# Fitting a nanobody to an exposed sheet of a Terrisporobacter RsiV family protein

A binder that covers the exposed face of a β-sheet must fit the hydrophobic side chains there while accommodating the charges around them. The site studied here, on an RsiV family protein from Terrisporobacter, poses this problem with leucines and tyrosines flanked by basic and acidic residues.

Target sequence, possibly a single domain: RDLFSILIEVINENDDVLSLVIYNYYAQGSSNTTRKFYNIDKKNQTVLTLEGMFKGSDYVNVISKNIISQMRERTKKNPEDVYWIDGEIDDFTKIKKDQGFYINDENEIVICFDKYEVAPGSSGLVEFTIPKDVTKKLMK

Starting nanobody: EVQLVESGGGVVQPGGSLRLSCVASRISVSLQVIAWYRQTPGNQRDWLATIILSDSTDYADSVKGRFTVSRDNAKNTVYLQMNSLRPEDTALYYCRDVLRDYWGQGTLVTVSS

Co-folded model of the target and the binder:
């Protein structure tokens, strides 16, 4: 017998942005959970995407470099915080153009990774807040 | 920070019963897809049962017929009823919020004569 469930959760809402995630749970033998993020510009009533918020594609490399720097700092502070960045062919080097993200109360981009995407399962779901000064010159 | 809290573990004789509880540390956090696991030393956590918001359930073959997962939405609590306990059920029992990947600290169940 199949189990399935959909949950909609508001991650953050302020005067400018509504950020939500839709979880899909499906189990047939083994279980799978996926999540998809939506960020709504409340004033313009449009869906925000990373690609739509930036001039060109340079944001991919700039944000990715910042994330790798944050990963190294986290490991330096706590050696049990391990990220797959310095080894095998499948290690993290760059975010996707459409990487999952939400907007926090300070209107900062928070990049989200799924379990096993950049770290062992013990790290769960990992997030990185991207400082505005990292992205400011690249934004539309 | 949201945590799950398991309770109800203890020592019981073979053939006995225990009921475990799983709650969120904050009342406002709704439990939606909750799974129970158990772990013995040196082994990975074994999945036992899952309950979703509609109260539909699924069980591992090793516990089917003996264990029942249920929920009380008014108390925001998920239960694991364990009957006909055997010494091999001795383990640390965890609940997990499957969607958000939150875990509890575990509650110890010991089945011994």
């Amino acid at each position: 017998r199949d189990l399935f469930s959909i949950l909609i959760e508001v991650i953050n809402e302020n005067d400018d942005v509504l950020s939500l995630v839709i979880y899909n749970y499906y189990a047939q033998g083994s279980s799978n959970t996926t999540r998809k993020f939506y960020n709504i510009d409340k004033k313009n009533q449009t869906v925000l995407t990373l690609e739509g918020m930036f001039k060109g594609s340079d944001y991919v490399n700039v944000i990715s470099k910042n994330i790798i720097s944050q990963m190294r700092e986290r490991t330096k502070k706590n050696p049990e915080d391990v990220y797959w960045i310095d080894g095998e062919i499948d290690d993290f080097t760059k975010i996707k153009k459409d990487q999952g993200f939400y907007i926090n109360d300070e209107n900062e981009i928070v990049i989200c990774f799924d379990k096993y995407e950049v770290a062992p399962g013990s790290s769960g779901l990992v997030e990185f807040t991207i400082p505005k000064d990292v992205t400011k010159k690249l934004m539309k | 920070e949201v945590q799950l809290v398991e309770s109800g573990g203890g020592v019981v004789q073979p053939g006995g019963s225990l009921r475990l509880s799983c709650v969120a540390s904050r009342i406002s956090v709704s439990l939606q897809v909750i799974a129970w696991y158990r772990q013995t030393p040196g082994n990975q956590r074994d999945w036992l049962a899952t309950i979703i918001l509609s109260d539909s359930t699924d069980y591992a073959d090793s516990v089917k017929g003996r264990f029942t997962v249920s929920r009380d939405n008014a108390k925001n609590t998920v239960y694991l009823q364990m009957n006909s306990l055997r010494p091999e059920d001795t383990a640390l029992y965890y609940c997990r919020d499957v969607l958000r990947d939150y875990w509890g600290q575990g509650t110890l169940v010991t089945v011994s004569s």

Residues are numbered sequentially along each chain, not by an antibody scheme. Initially, the nanobody's Gln32 and Val33 in CDR1 meet target Leu7 and Tyr25, respectively, while Thr50, Ile52 and Asp58 in CDR2 gather around target Leu3. CDR3 reaches target Leu7, Glu9, Tyr23 and Tyr25 and approaches Lys115. All structures, and all judgments of whether binding improves, weakens or holds, come from computation rather than measurement. Every mutation is in the nanobody, and the starting design is the first lead.

## 1. I52G+D101T

Ile52 rests against target Leu3 and Tyr25, while Asp101 grazes target Lys115, Gly121 and Gly124. The design ranks lower than the start and is set aside. It has no reliable modelled pose, but glycine plausibly leaves a hydrophobic gap, and threonine removes a negative charge near the target lysine.

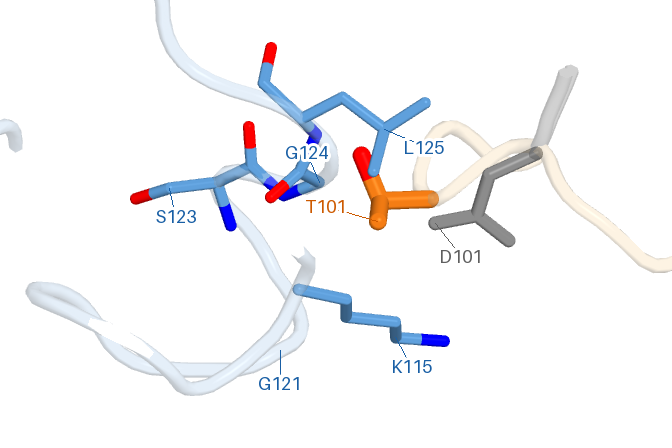
D101T overlaid on the earlier pose, with the old side chain gray, the new one orange, and target residues including Lys115, Gly124 and Leu125 blue. Only one of the repeated predictions is pictured each time, with dashes for its possible hydrogen bonds; the text goes by what most predictions agree on, which may be fewer bonds.

## 2. I52F+V98I

Both mutations enlarge residues that contact target Tyr25, with Ile52 also touching Leu3. The result is a predicted loss, so the start remains the lead. The model cannot place this variant with confidence, and crowding around the tyrosine is only a possible explanation.

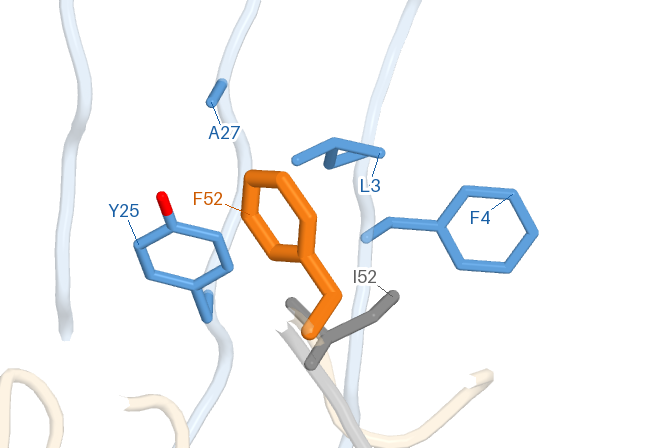
I52F superimposed on the earlier pose, beside target Leu3, Phe4, Tyr25 and Ala27.

## 3. S56A+V98I

Ser56 lies at the fringe of target Arg1 and Leu3, and Val98 sits against target Tyr25. This design ranks about level with the start and is not adopted. Its pose is uncertain. Unless the two mutations offset each other, Ile98 seems tolerated, which points to Phe52 as the likelier cause of the loss in design 2.

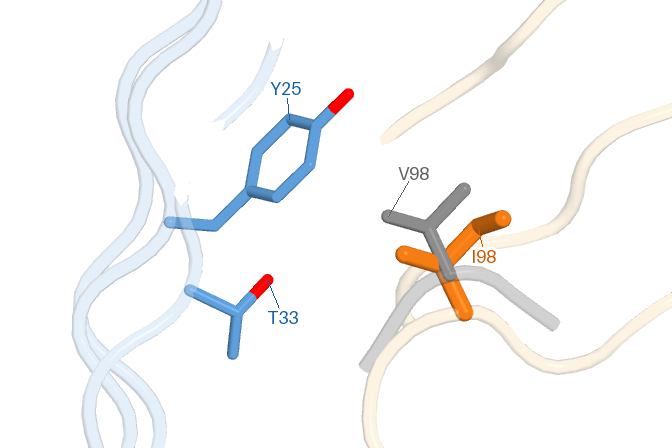
V98I with target Tyr25 and Thr33.

## 4. Q32E+T50S

Gln32 leans on target Leu7, and Thr50 on target Leu3. The pair underperforms the start in silico and is dropped. No dependable pose emerges. A charge beside one leucine, or the loss of a methyl group beside the other, could make a poorer match to this nonpolar surface.

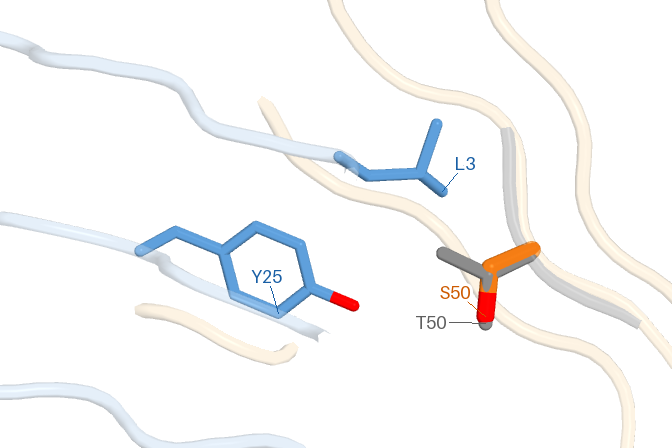
T50S placed on the earlier pose, near target Leu3 and Tyr25.

## 5. S56E+D101E

Ser56 only brushes target Arg1 and Leu3, and Asp101 makes similarly marginal contact around target Lys115. By the model, this design is more likely to bind than the start, and it becomes the current lead.

Glu56 forms a salt bridge with target Arg1. Glu101 forms another with target Lys115 and lies against both that lysine and Leu125. Glutamate's length probably brings a negative charge within reach of each basic residue, although the two contributions cannot be separated.

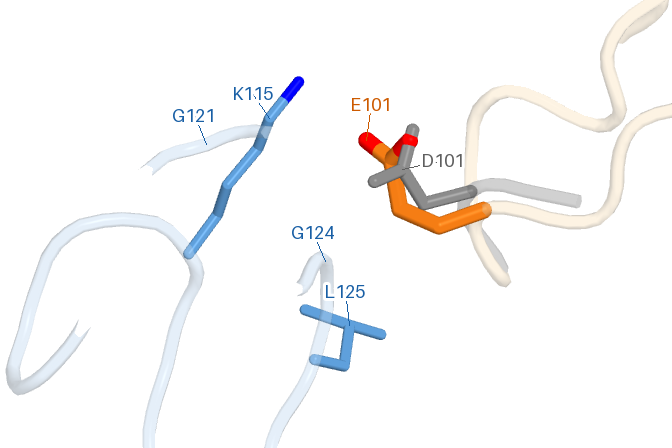
D101E among target Lys115, Gly121, Gly124 and Leu125.

## 6. E56R+E101D

In the current lead, Glu56 pairs with target Arg1, while Glu101 pairs with target Lys115 and touches Leu125. Changing both brings a large predicted loss, and the glutamates stay. The variant has no trustworthy pose. It differs from the start only by arginine at position 56, so the size of the drop suggests repulsion from target Arg1, beyond simply undoing the previous gain.

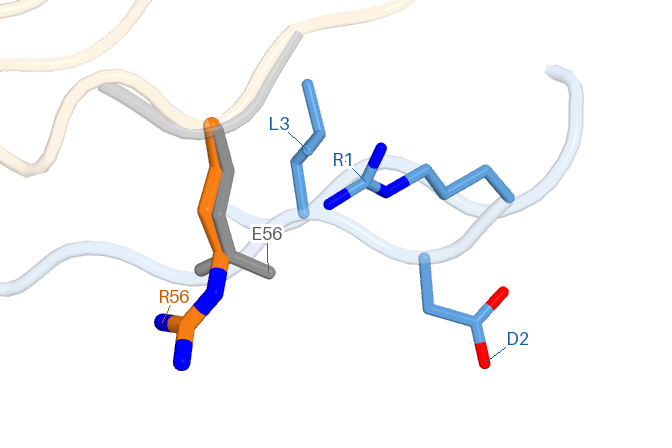
E56R overlaid on the earlier pose, with target Arg1, Asp2 and Leu3.

## 7. L99G+R100Y

Leu99 nestles among target Leu7, Tyr23, Tyr25 and Thr33, and Arg100 makes a salt bridge with target Glu9. The design ranks far below the current lead and is discarded. Its placement is unresolved, but glycine cannot fill the leucine's space and tyrosine cannot supply the arginine's charge. Either deficit could undermine CDR3.

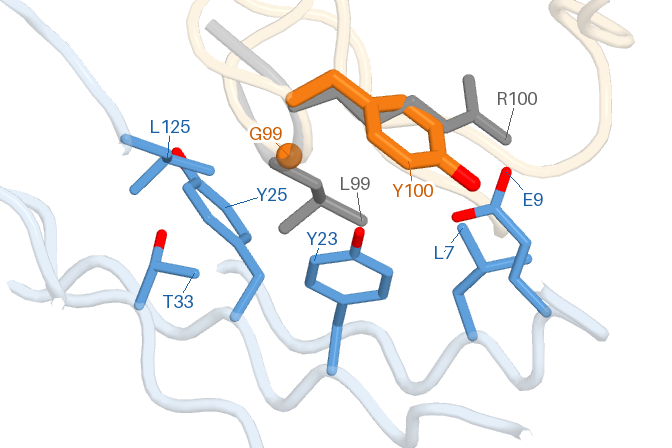
L99G+R100Y on the earlier pose, with target Leu7, Glu9, Tyr23, Tyr25 and Thr33.

## 8. I52V+R96N

Ile52 contacts target Leu3 and Tyr25, while Arg96 holds a positive charge close to target Lys115. The ranking is essentially unchanged, and design 5 remains the lead.

Val52 keeps both contacts and adds target Ser5, Asn96 makes no persistent contact, and Glu101 now also touches target Gly124. Removing the like charge brings no evident net benefit, so that repulsion may be mild or its relief offset elsewhere.

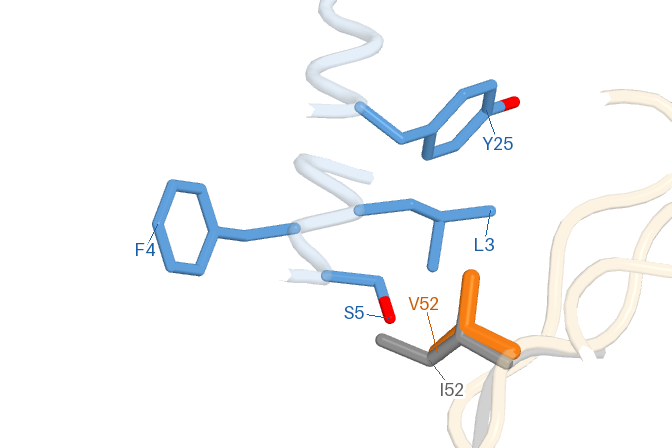
I52V beside target Leu3, Phe4, Ser5 and Tyr25.

## 9. Q32L+T57K

Gln32 lies against target Leu7, and Thr57 skims target Arg1 and Leu3. This combination outperforms design 5 in silico and takes over as the current lead.

Leu32 has no stable target contact and Lys57 only grazes target Leu3, so the new side chains' contacts do not explain the gain. The nanobody's unchanged Leu53 now meets target Ser5, which may reflect a small adjustment of the loops.

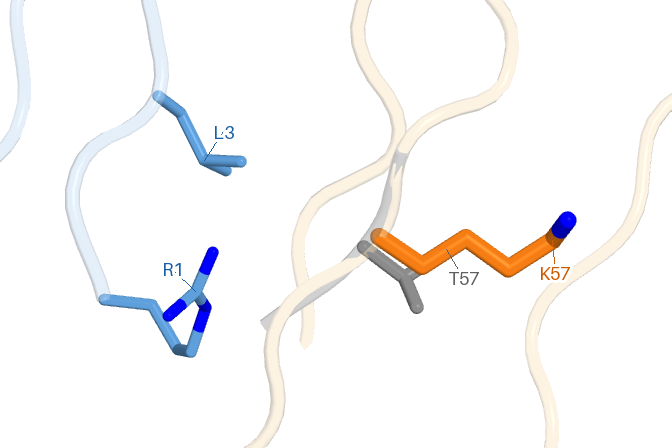
T57K near target Arg1 and Leu3.

## 10. T50I+L53S

Thr50 touches target Leu3, and Leu53 covers target Ser5 and Leu7. The model rates the variant much less likely to bind than the current lead, which is retained.

The nanobody adopts a different pose, with Ile50 in glancing contact with target Ile8 and Ile22, and Ser53 with target Gln45. Extra bulk at position 50, lost hydrophobic surface at 53, or both may unseat CDR2.

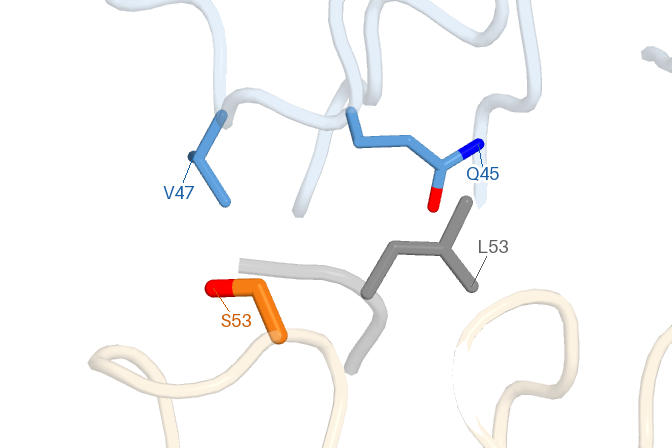
L53S near target Gln45 and Val47, with the old binder superimposed on the new pose.

## 11. I52T+E56R

Ile52 sits against target Leu3 and Tyr25, and Glu56 is paired with target Arg1. The design ranks far lower, leaving design 9 in the lead. No reliable pose is available. Both designs containing Arg56 fare very poorly, consistent with charge repulsion, although a polar threonine at the hydrophobic contact may add to the cost here.

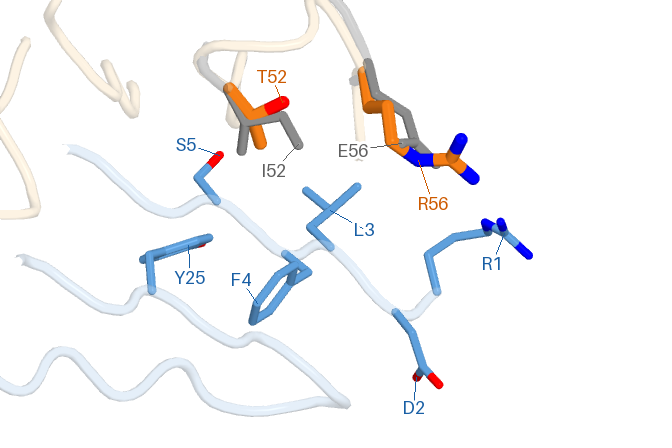
I52T+E56R laid over the earlier pose, with target Arg1, Leu3, Ser5 and Tyr25.

## 12. L32V+E101D

Leu32 has no lasting target contact, whereas Glu101 bridges to target Lys115 and touches Leu125. Shortening both gives a predicted loss, and neither mutation is kept.

Val32 likewise lacks a steady partner, and Asp101 preserves the salt bridge and both packing contacts. The contacts therefore leave the loss unexplained, and show that aspartate can also reach the lysine.

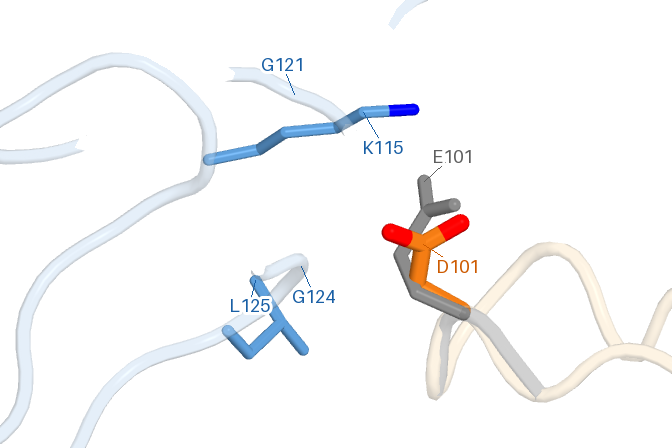
E101D with target Lys115, Gly121, Gly124 and Leu125.

## 13. I52V+R96K

Ile52 meets target Leu3 and Tyr25, and Arg96 lies near the similarly charged target Lys115. A predicted gain over design 9 makes this the current lead.

Val52 holds the same partners, Lys96 remains near the target lysine, and Lys57 gains a backbone hydrogen bond to target Arg1. The smaller side chains may let the nanobody settle more favorably. I52V also appears in the neutral design 8, so valine cannot take the credit alone.

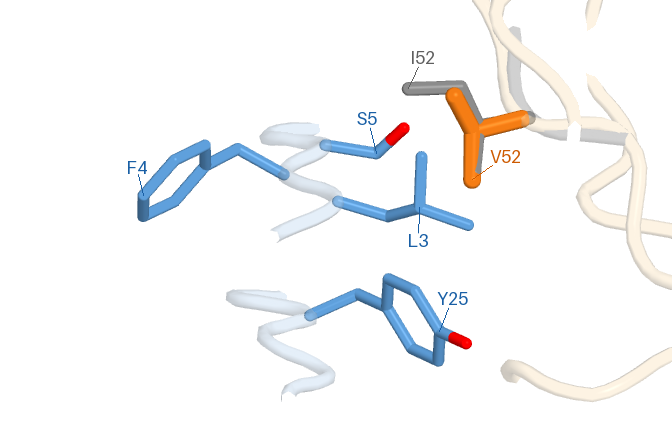
I52V against target Leu3, Phe4, Ser5 and Tyr25.

## 14. V33T+R100I

Val33 contacts target Tyr25, while Arg100 pairs with target Glu9 and lies along Tyr23. In silico, the design underperforms the current lead by a wide margin and is dropped. Its binding geometry is uncertain. As in design 7, losing the arginine's charge is a plausible cause, but the hydroxyl introduced at position 33 may also matter.

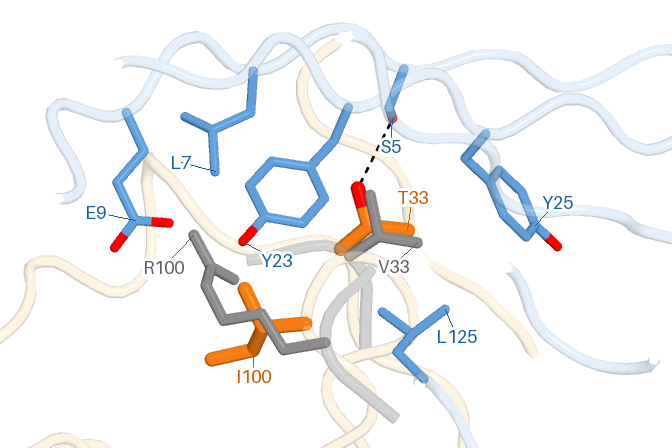
V33T+R100I with target Leu7, Glu9, Tyr23 and Tyr25.

## 15. V52I+L99N

Val52 touches target Leu3 and Tyr25, and Leu99 fits among target Leu7, Tyr23 and Tyr25. The predicted loss is large, so the lead is unchanged.

Asn99 contacts target Tyr23 and hydrogen-bonds to Thr33, but gives up Leu7 and Tyr25. Ile52 adds target Ser5, while Leu53 loses its packing and backbone hydrogen bond there. Since earlier leads carry Ile52, asparagine is the likelier main cause: its hydrogen bond apparently cannot replace hydrophobic burial.

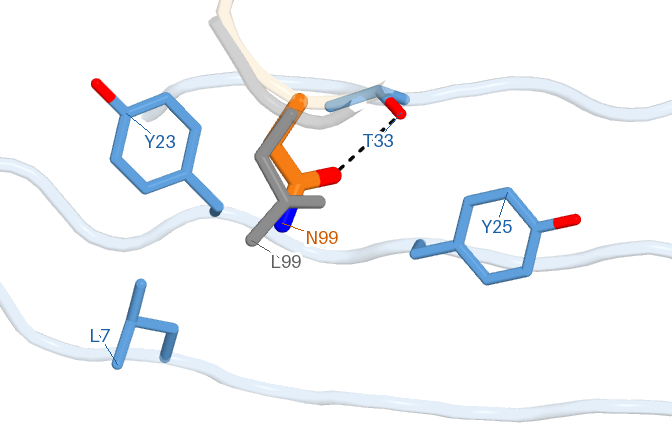
L99N among target Leu7, Tyr23, Tyr25 and Thr33.

## 16. V52I+R100P

Val52 rests on target Leu3 and Tyr25, and Arg100 engages target Glu9 and Tyr23. This variant ranks far below the current lead and is not retained. The model finds no convincing pose. Proline removes the charge and restricts the CDR3 backbone, which probably matters more than the return to isoleucine.

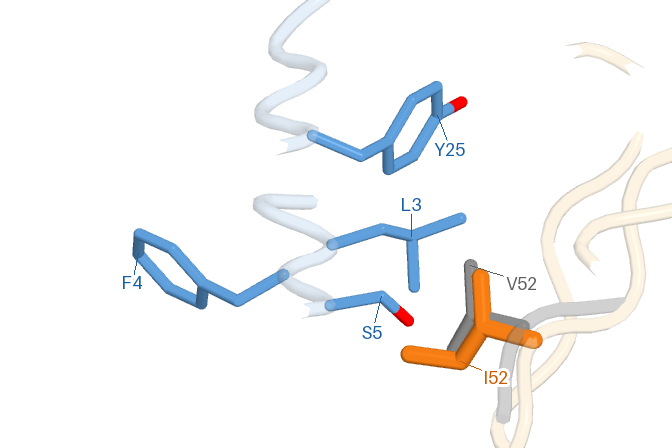
V52I superimposed on the earlier pose, near target Leu3, Phe4, Ser5 and Tyr25.

## 17. L53V+L99F

Leu53 contacts target Ser5 and Leu7, with a backbone hydrogen bond to the serine, and Leu99 meets target Leu7, Tyr23 and Tyr25. By the model, the design is less likely to bind, and design 13 stays.

Phe99 extends to target Ser5 and Ile6. Val53 keeps its interactions with target Ser5 but loses Leu7, and Thr50 and Asp58 both lose target Leu3. The larger ring may gain its contacts by displacing CDR2, although the shorter valine could also contribute.

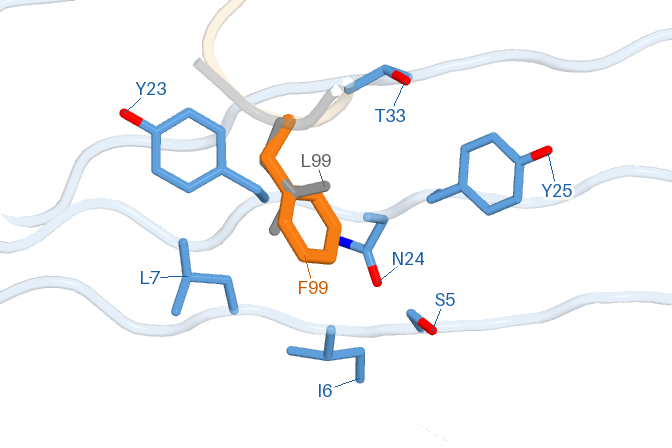
L99F with target Ser5, Ile6, Leu7, Tyr23 and Tyr25.

## The resulting nanobody and the preferences of the site

Design 13 is the best overall and ranks far higher than the start. It carries Q32L+I52V+S56E+T57K+R96K+D101E, and its interface is modelled with confidence.

Final sequence: EVQLVESGGGVVQPGGSLRLSCVASRISVSLLVIAWYRQTPGNQRDWLATIVLSDEKDYADSVKGRFTVSRDNAKNTVYLQMNSLRPEDTALYYCKDVLREYWGQGTLVTVSS

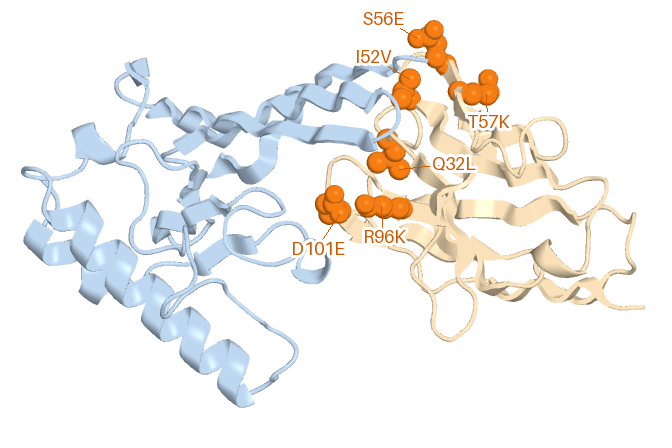
The final complex, with the target pale blue, the nanobody pale orange and side chains that differ from the start as orange spheres.

The predictions favor a center of moderately sized aliphatic side chains. The nanobody's Leu99 fits among target Leu7, Tyr23 and Tyr25, while its Val33, Val52 and Val98 share Tyr25. Leu31 and Leu53 cover target Leu7, with Leu53 also making a backbone hydrogen bond to target Ser5. Thr50, Val52 and Asp58 surround target Leu3.

Around this center, the model prefers complementary charges: glutamate at 56 for target Arg1, arginine at 100 for target Glu9, and glutamate at 101 for target Lys115. Lys96 is tolerated despite its like charge. Leu32 and Lys57 are favored as a pair, without a clear role for either side chain.

Because the mutations come in pairs, individual penalties remain inferences. The predictions argue most strongly against a positive charge at 56, replacing Arg100, and small or polar residues at 53 and 99. They also discourage aromatic bulk at 52 and 99, and glycine or threonine at 52. A new local contact appears worthwhile only if the hydrophobic center and the salt bridges around it stay in place.